The starting design is an antibody Fv, modelled against a bacterial toxin of the RelE/ParE family from a type II toxin-antitoxin system. It sits mainly on a helix near the toxin's C-terminus.

Starting design: VH: EVQLQQSGPELVKPGASVKVSCKASGYTFTSYLMYWVKQSHGKSLEWIGYINPKSGGTSYNQKFKGKATLTVDKSSSTAFMHLNSLTSEDSAVYYCARLPTNSGEALDYWGQGTSVTVSS VL: DIVLTQSPASLAVSLGQRATISCKASQSLLLVGNNFLNWYQQKPGQPPKLLIYAASTRASAIPARFSGSGSGTDFTLNIHPVQEEDAATYYCQQLDKSPVTFGGGTKLEIK

Target: MTLPISVAPAATFDIADGTTAYEATRSGLGREFLHELRRARFQIERFPAGSQQVLPGVWRCLIRRFPFGVFYRTLPDRIEIVAVLPTQADPFRLTVRAELARSQ

Co-folded model of the target and the binder:
Amino acid sequence: MTLPISVAPAATFDIADGTTAYEATRSGLGREFLHELRRARFQIERFPAGSQQVLPGVWRCLIRRFPFGVFYRTLPDRIEIVAVLPTQADPFRLTVRAELARSQ
Amino acid sequence: EVQLQQSGPELVKPGASVKVSCKASGYTFTSYLMYWVKQSHGKSLEWIGYINPKSGGTSYNQKFKGKATLTVDKSSSTAFMHLNSLTSEDSAVYYCARLPTNSGEALDYWGQGTSVTVSS
Amino acid sequence: DIVLTQSPASLAVSLGQRATISCKASQSLLLVGNNFLNWYQQKPGQPPKLLIYAASTRASAIPARFSGSGSGTDFTLNIHPVQEEDAATYYCQQLDKSPVTFGGGTKLEIK
């Protein structure tokens, strides 16, 4: 049985921003980014403990082909995506995103 | 009508402590991070740290670790900053400011500031 | 620490003209996605007021005469046409990396 995934508001903006940025680079690239994001989401659902821990309680699943990660935490009742950011995202920004998600 | 109302000016002696308050109204206190910022003598601004009013989680500028302690009282929607072992270099105006989830990570509302003067 | 260097330190501009304020970051504030650079206005005796976030997006209720531009390490705040109430000190800021840092400020005076 897999836990449901929720997406924090800040992560929703991350996805929109990344999609828009890639589409501006080349028509259709935003759609390809979303496709690889969905693959990462599927991997998280099946193997939530299989990703790299990048902060205490925050895990990163890499998005294929794009230098982005899906950052998430596991709660008793769900998996919560807290950010979708470049893989080089500073731990400080991730900490702020995790705290904002906890305020929800 | 978001409002952050800070406590009044403090005149204190070296070695003393001070506790600055920041009372929030017009929004859900626990849904936003609270940042604290120091401004010395019309100089540039320095970040002190933030606190999450819901979780109590904090992050500090290393420069202010041991100097400043951030706390909240959820029931009164009030954030606090405690400064210890005051010296003349702590004389400044101190601001609270909130961080929303949806404005590109910017401090959208600020308190009016609290002047702290350390003199012998 | 990310150092934000503002220039000029002060400028005087005639009513109705353009004020141009520069902020240069010691590291790129651009990753694929956004530029995390904010602008604030501070009038004497008042707290800072958010003008621009994400390098170019105006905050709520900020007049269109304020505009931000730039990417990576080089950012600009433009005020055109300058009005008397724009006399203030302007600060750039980044919140992306610890510690959060501000530029040194640019004082705008109206001739």
């Amino acid at each position: 049985m897999t836990l449901p995934i929720s997406v924090a508001p800040a992560a929703t903006f991350d996805i929109a921003d990344g999609t828009t940025a890639y589409e501006a680079t080349r028509s259709g690239l935003g759609r390809e980014f979303l496709h690889e994001l969905r693959r990462a989401r599927f991997q998280i659902e099946r193997f939530p403990a299989g990703s790299q821990q990048v902060l205490p309680g925050v895990w990163r699943c890499l998005i294929r082909r794009f230098p982005f990660g899906v950052f998430y935490r596991t709660l008793p009742d769900r998996i919560e995506i807290v950010a979708v950011l470049p893989t080089q995202a500073d731990p400080f920004r991730l900490t702020v995103r995790a705290e904002l998600a906890r305020s929800q | 009508e978001v409002q952050l109302q800070q406590s009044g000016p403090e005149l204190v002696k070296p070695g003393a402590s001070v506790k600055v308050s920041c009372k929030a109204s017009g929004y859900t206190f626990t849904s936003y991070l609270m940042y604290w910022v120091k401004q010395s003598h019309g100089k540039s601004l320095e970040w002190i740290g933030y606190i999450n009013p819901k979780s109590g989680g904090t992050s500090y500028n290393q420069k202010f670790k041991g100097k400043a302690t951030l706390t909240v009282d959820k029931s009164s929607s009030t954030a606090f900053m405690h400064l210890n072992s005051l010296t003349s270099e702590d004389s400044a105006v101190y601001y609270c400011a909130r961080l929303p989830t949806n404005s590109g990570e910017a401090l959208d509302y600020w308190g009016q500031g609290t002047s702290v003067t350390v003199s012998s | 620490d990310i150092v934000l260097t503002q220039s000029p330190a002060s400028l005087a501009v005639s009513l109705g003209q353009r004020a141009t304020i520069s902020c240069k970051a010691s590291q790129s504030l651009l990753l694929v996605g956004n530029n995390f650079l904010n602008w604030y206005q501070q009038k004497p005796g008042q707290p800072p007021k958010l003008l621009i976030y994400a390098a170019s997006t105006r905050a709520s209720a900020i007049p269109a005469r304020f505009s931000g531009s730039g990417s990576g390490t080089d950012f600009t705040l433009n005020i055109h046409p300058v009005q008397e109430e724009d006399a203030a000190t302007y600060y750039c800021q980044q919140l992306d990396k610890s510690p959060v840092t501000f530029g040194g400020g640019t004082k705008l005076e109206i001739k």

Numbering runs sequentially along each chain, not by an antibody scheme. Binder residues are marked heavy or light, and all others belong to the target. Every structure and every effect on binding here comes from a prediction model and its scoring of the interface, not from measurement.

At one end of the helix, target Phe92 is surrounded by heavy Trp47, heavy Tyr50, light Ser98 and light Val100. Target Arg93 lies against light Phe36 and forms a salt bridge with light Asp96, while target Arg97 pairs with heavy Glu105. Further along, CDR-H2 hydrogen-bonds to target Glu99 and Ser103, and heavy Leu33, Leu99 and Thr101 cover target Leu100. CDR-L1 reaches beyond this helix to target Asp17, Phe68 and Pro86. This design is the first template, and each mutant is compared with the template it is made from.

The first mutant, heavy N52V, leaves predicted binding about unchanged. In CDR-H2, heavy Asn52 hydrogen-bonds to the side chain and backbone of target Glu99 and to Ser103. Valine keeps only a packing contact with Glu99. The bond from heavy Ser55 to Glu99 also goes, and heavy Glu105 comes near the like-charged target Asp14. These differences look unfavorable, so the contacts do not explain the neutral result. The template keeps asparagine.

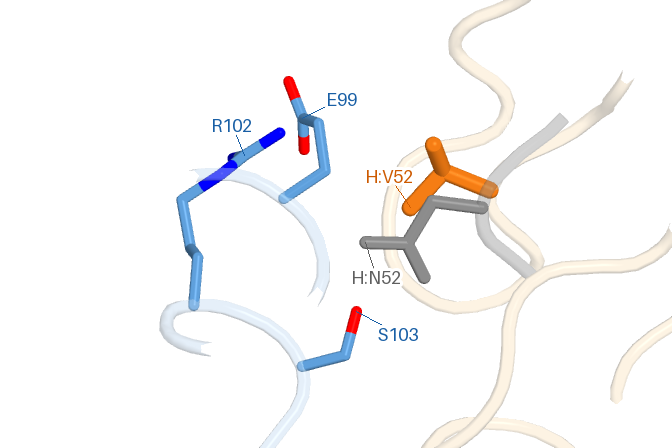
Heavy N52V beside target Glu99, Arg102 and Ser103, with the old side chain in gray, the new one in orange and the target residues in blue. Only one of the repeated predictions is pictured each time, with dashes for its possible hydrogen bonds; the text counts only contacts that most of the models share.

With heavy S59A, the modelled interaction stays about as strong. This CDR-H2 serine only grazes target Phe92, and alanine has no consistent contact with the target. The hydroxyl appears to contribute little, and the change is not kept.

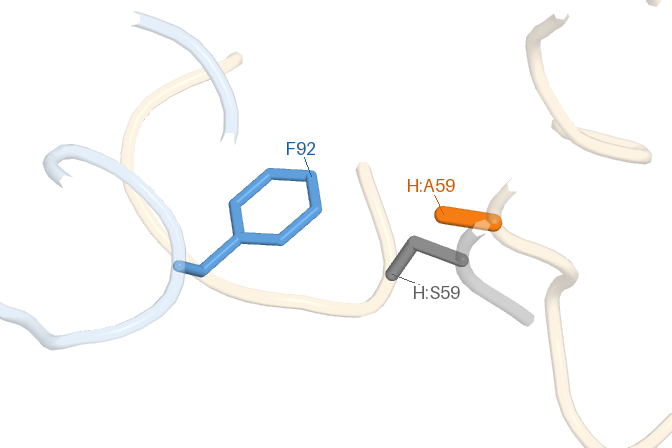
Heavy S59A with target Phe92.

Heavy K54Q reduces predicted binding. The CDR-H2 lysine rests against target Ser103, whereas glutamine only brushes Arg102 and Ser103. Lysine's longer reach may matter, as may its positive charge near the acidic Glu99 and the end of the target chain. Lysine stays.

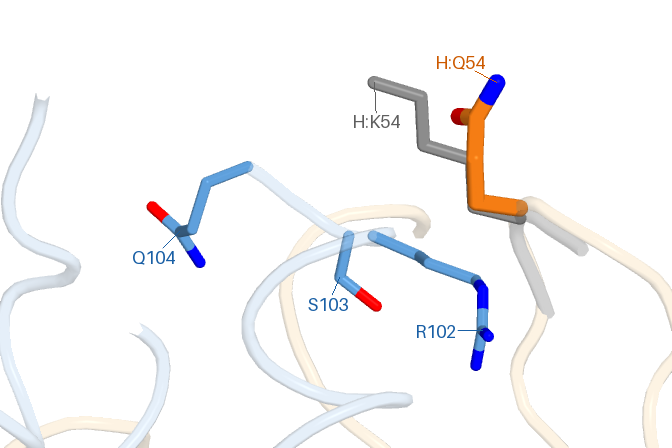
Heavy K54Q with target Arg102, Ser103 and Gln104.

For heavy Y50D, the modelled interaction gets much weaker. The CDR-H2 tyrosine spans target Phe92, Val96 and Glu99, which lie on successive turns of the helix. The mutant cannot be placed reliably on the target, so its contacts cannot be read. A likely cause is that aspartate removes a broad ring from a largely hydrophobic surface while bringing a negative charge close to Glu99. The change is dropped.

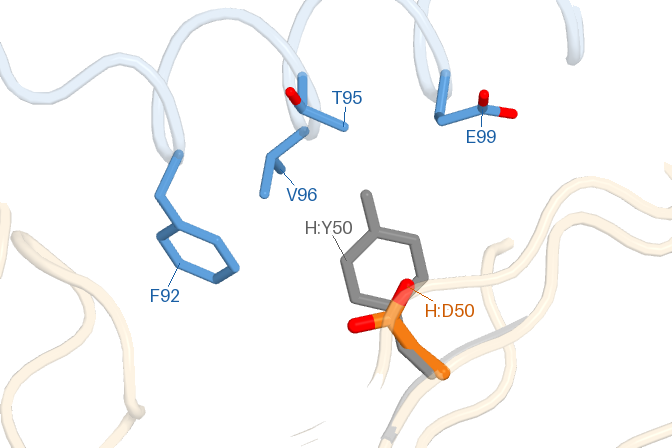
Heavy Y50D with target Phe92, Thr95, Val96 and Glu99.

The heavy L99S mutant is far inferior by the score. In the template, this CDR-H3 leucine makes a hydrophobic contact with target Leu100. With serine, the model finds no trustworthy arrangement of the complex. A small polar side chain probably leaves a gap beside Leu100, and it may also give less support to the base of the loop. Leucine is retained.

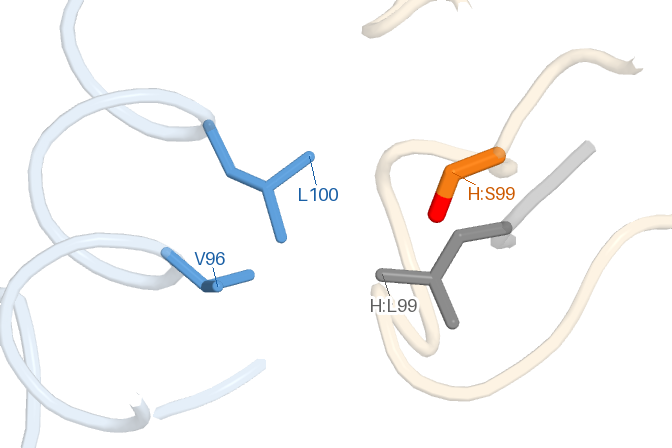
Heavy L99S with target Val96 and Leu100.

Light F36N has no clear effect on predicted binding. The CDR-L1 phenylalanine lies against target Arg93, and asparagine makes no lasting contact in its place. The ring seems dispensable in this template, perhaps because Arg93 has another partner in light Asp96. The template stays as it is.

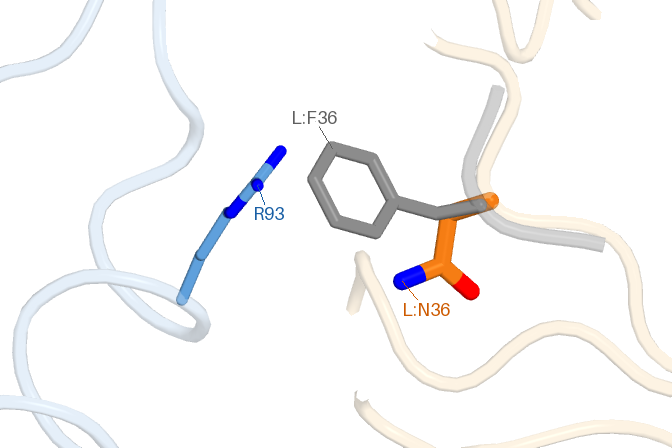
Light F36N with target Arg93.

Heavy T101S scores about level with the template. The CDR-H3 threonine sits against target Leu100, while serine, lacking its methyl group, has only glancing contact with Pro9, Ala10, Leu100 and Gln104. The methyl apparently adds little to the cover that the nearby heavy-chain leucines give Leu100. Threonine remains.

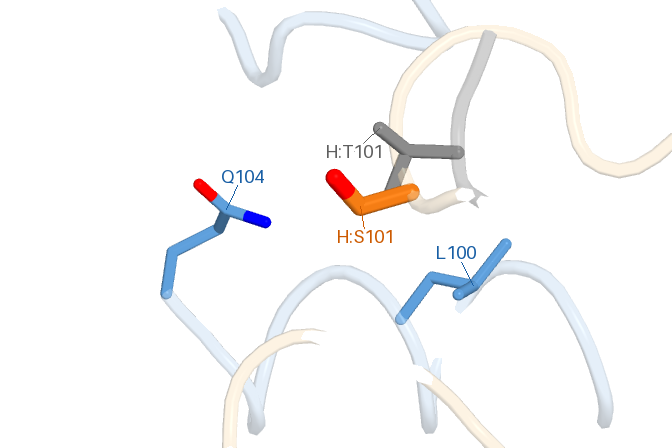
Heavy T101S with target Leu100 and Gln104.

After light V100P, predicted binding is essentially unchanged. Valine and proline both contact target Phe92 from CDR-L3, which suggests that either compact nonpolar residue can fill this space. Elsewhere, heavy Lys54 gains a hydrogen bond to the backbone of target Gln104, and heavy Ser103 meets target Phe13, without evident benefit. The change is not carried forward.

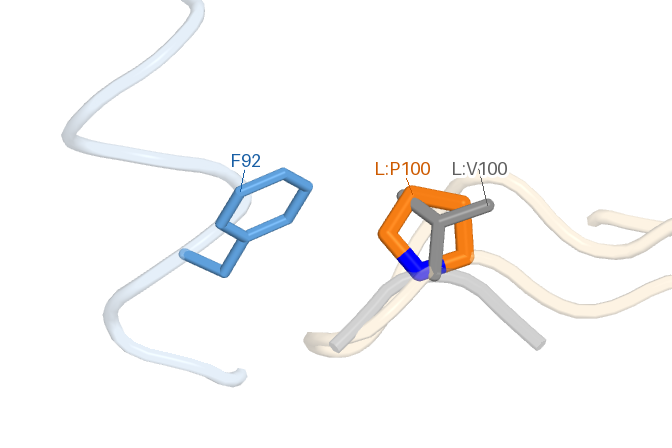
Light V100P with target Phe92.

Heavy Y50F improves predicted binding. Phenylalanine covers the same target residues as tyrosine, namely Phe92, Val96 and Glu99. Heavy Lys54 gains a hydrogen bond to the backbone of target Gln104, but that bond also appears in the neutral light V100P mutant, so it is a doubtful explanation. Taken with Y50D, the result suggests that this site prefers a large nonpolar ring, and that the tyrosine hydroxyl costs more to remove from water than it returns. This mutant becomes the template.

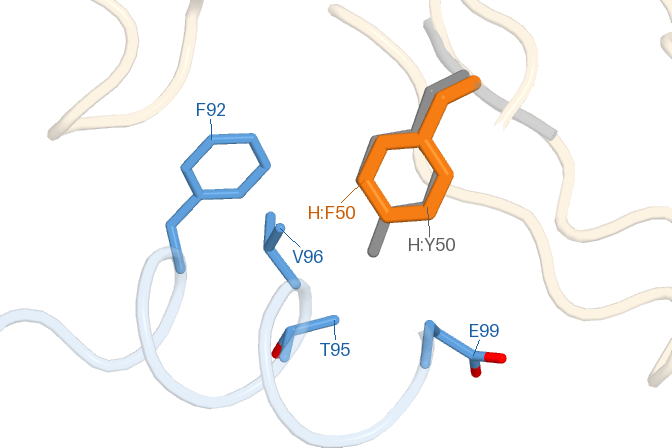
Heavy Y50F with target Phe92, Thr95, Val96 and Glu99.

With heavy S55K, the modelled interaction gets weaker. In the current template, this CDR-H2 serine hydrogen-bonds to target Glu99 and lies against Arg102. Lysine loses the bond and only skims Arg102, and heavy Asn52 loses its packing against Glu99 as well. No salt bridge to Glu99 forms. Lysine is probably too long for this spot and may be repelled by Arg102. Serine stays.

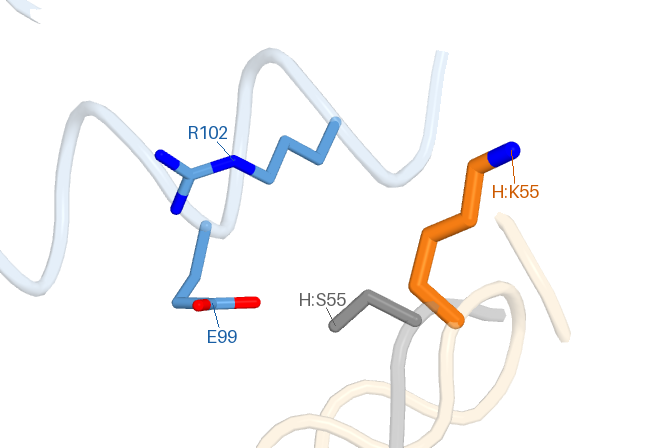
Heavy S55K with target Glu99 and Arg102.

Light F36Y leaves the modelled interaction much the same. Tyrosine meets target Arg93 as phenylalanine does, and its hydroxyl finds no new partner on the target. Since asparagine is also neutral here, the position looks tolerant. The template keeps phenylalanine.

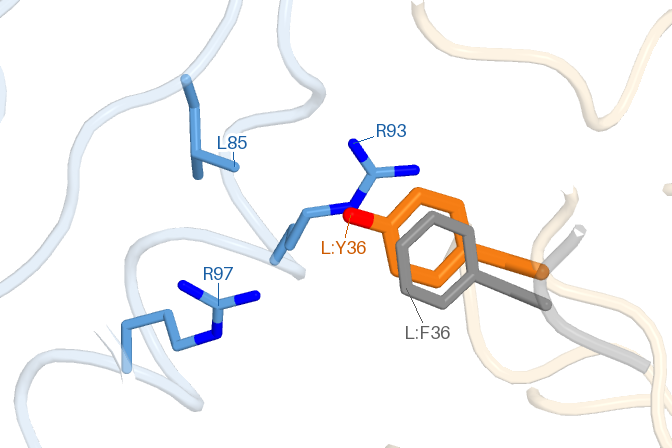
Light F36Y with target Leu85, Arg93 and Arg97.

The heavy P100N mutant is superior by the score. The CDR-H3 proline has only marginal contact with target Leu100, and asparagine has no persistent target contact at all. The gains appear on the other chain, where light Val32 now reaches target Asp17 and the backbone of light Leu95 hydrogen-bonds to target Arg93. The effect is presumably indirect: replacing proline frees the loop's backbone and may let the Fv settle differently. The change joins heavy Y50F in the template.

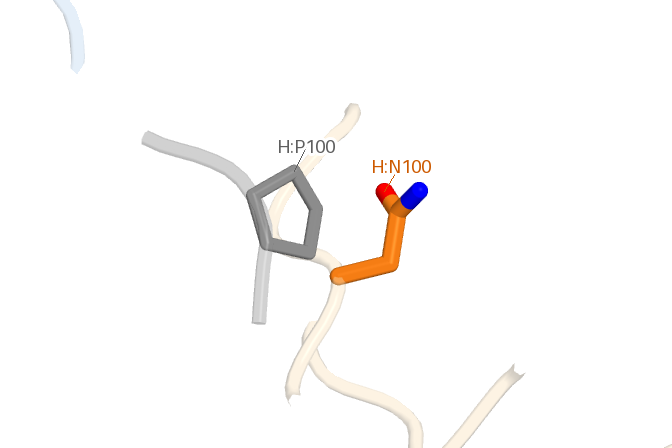
Heavy P100N, with no target residue near enough to be drawn.

For light D96Y, the modelled interaction gets stronger. The CDR-L3 aspartate holds target Arg93 through a salt bridge and a hydrogen bond from its own backbone. Tyrosine gives these up, but it lies against both Asp90 and Arg93 and hydrogen-bonds to the backbone of Asp90. Its broad ring may suit this junction of loop and helix better than a charge pair does, and removing a negative charge near Asp90 may also help. The template takes up this change.

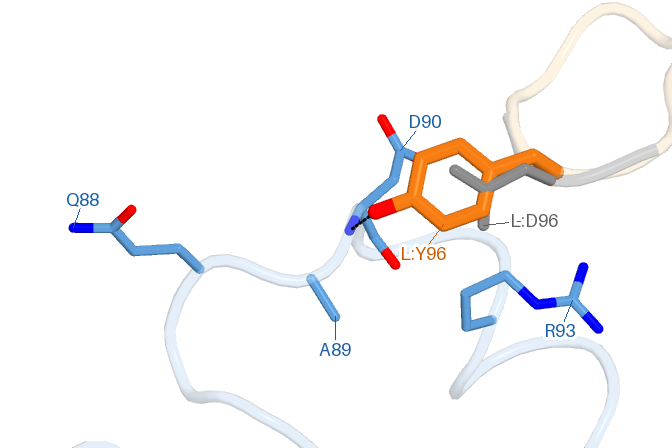
Light D96Y with target Gln88, Ala89, Asp90 and Arg93.

Light V32Y reduces predicted binding. The CDR-L1 valine fits against target Asp17, Phe68 and Pro86. Tyrosine keeps Asp17 and Phe68, adds Gly18 and Ala21, and hydrogen-bonds to the backbone of Gly18, but it loses Pro86. The added contacts do not explain the decline. Possibly the fit against Pro86 matters more, or the ring crowds the helix that carries Gly18. Valine is retained.

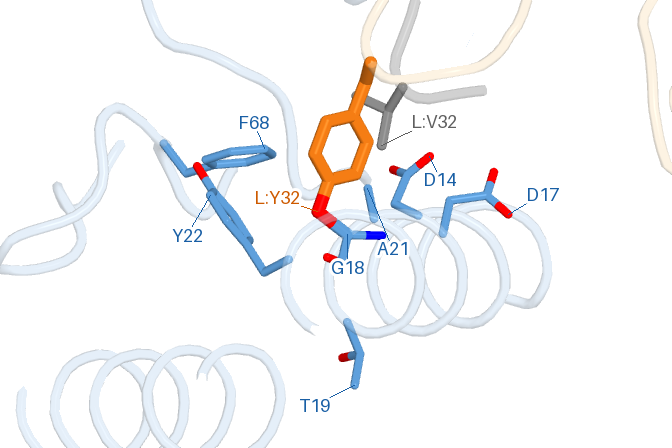
Light V32Y with target residues including Asp17, Gly18, Ala21 and Phe68.

With heavy L33I, predicted binding is about unchanged. The CDR-H1 leucine touches target Glu99 and Leu100. Isoleucine keeps only Leu100, and heavy Phe50 also loses its contact with Glu99. Packing against that glutamate seems to count for little as long as the hydrophobic contacts remain. The change is not kept.

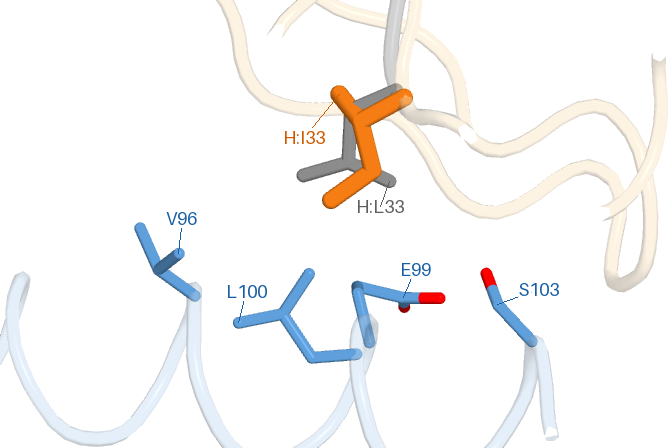
Heavy L33I with target Val96, Glu99, Leu100 and Ser103.

The best design overall carries heavy Y50F, heavy P100N and light D96Y. Its predicted binding is greatly improved over the start, and its interface is modelled with confidence. Heavy Glu105 now forms its salt bridge with target Arg93 instead of Arg97, so Arg93 still has an acidic partner.

Final design: VH: EVQLQQSGPELVKPGASVKVSCKASGYTFTSYLMYWVKQSHGKSLEWIGFINPKSGGTSYNQKFKGKATLTVDKSSSTAFMHLNSLTSEDSAVYYCARLNTNSGEALDYWGQGTSVTVSS VL: DIVLTQSPASLAVSLGQRATISCKASQSLLLVGNNFLNWYQQKPGQPPKLLIYAASTRASAIPARFSGSGSGTDFTLNIHPVQEEDAATYYCQQLYKSPVTFGGGTKLEIK

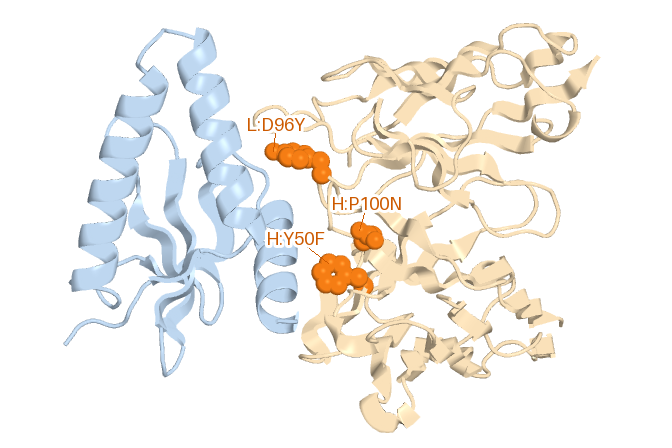
The whole final complex, with the target in pale blue, the binder in pale orange and the side chains that differ from the start as orange spheres.

Against this target, the predictions favor nonpolar cover for the helix face formed by Phe92, Val96 and Leu100. Heavy position 50 is central, and phenylalanine does best of the residues tried there. Heavy Trp47 and a compact nonpolar residue at light 100 flank target Phe92, while leucine or isoleucine at heavy 33 meets target Leu100. Leucine is strongly preferred to serine at heavy 99, although it is not among the final design's direct contacts and may act partly by supporting CDR-H3.

Around that core, the predictions favor tyrosine at light 96 against target Asp90 and Arg93, and asparagine over proline at heavy 100. They also favor keeping lysine at heavy 54 near the helix end, a small hydrogen-bonding serine at heavy 55 beside target Glu99, and a compact valine at light 32 against target Phe68 and Pro86. Heavy 52, 59 and 101 and light 36 tolerate the changes tried. The largest predicted losses come from putting small polar or charged residues at heavy 50 or 99, with lesser losses from glutamine at heavy 54, lysine at heavy 55 and a bulky ring at light 32.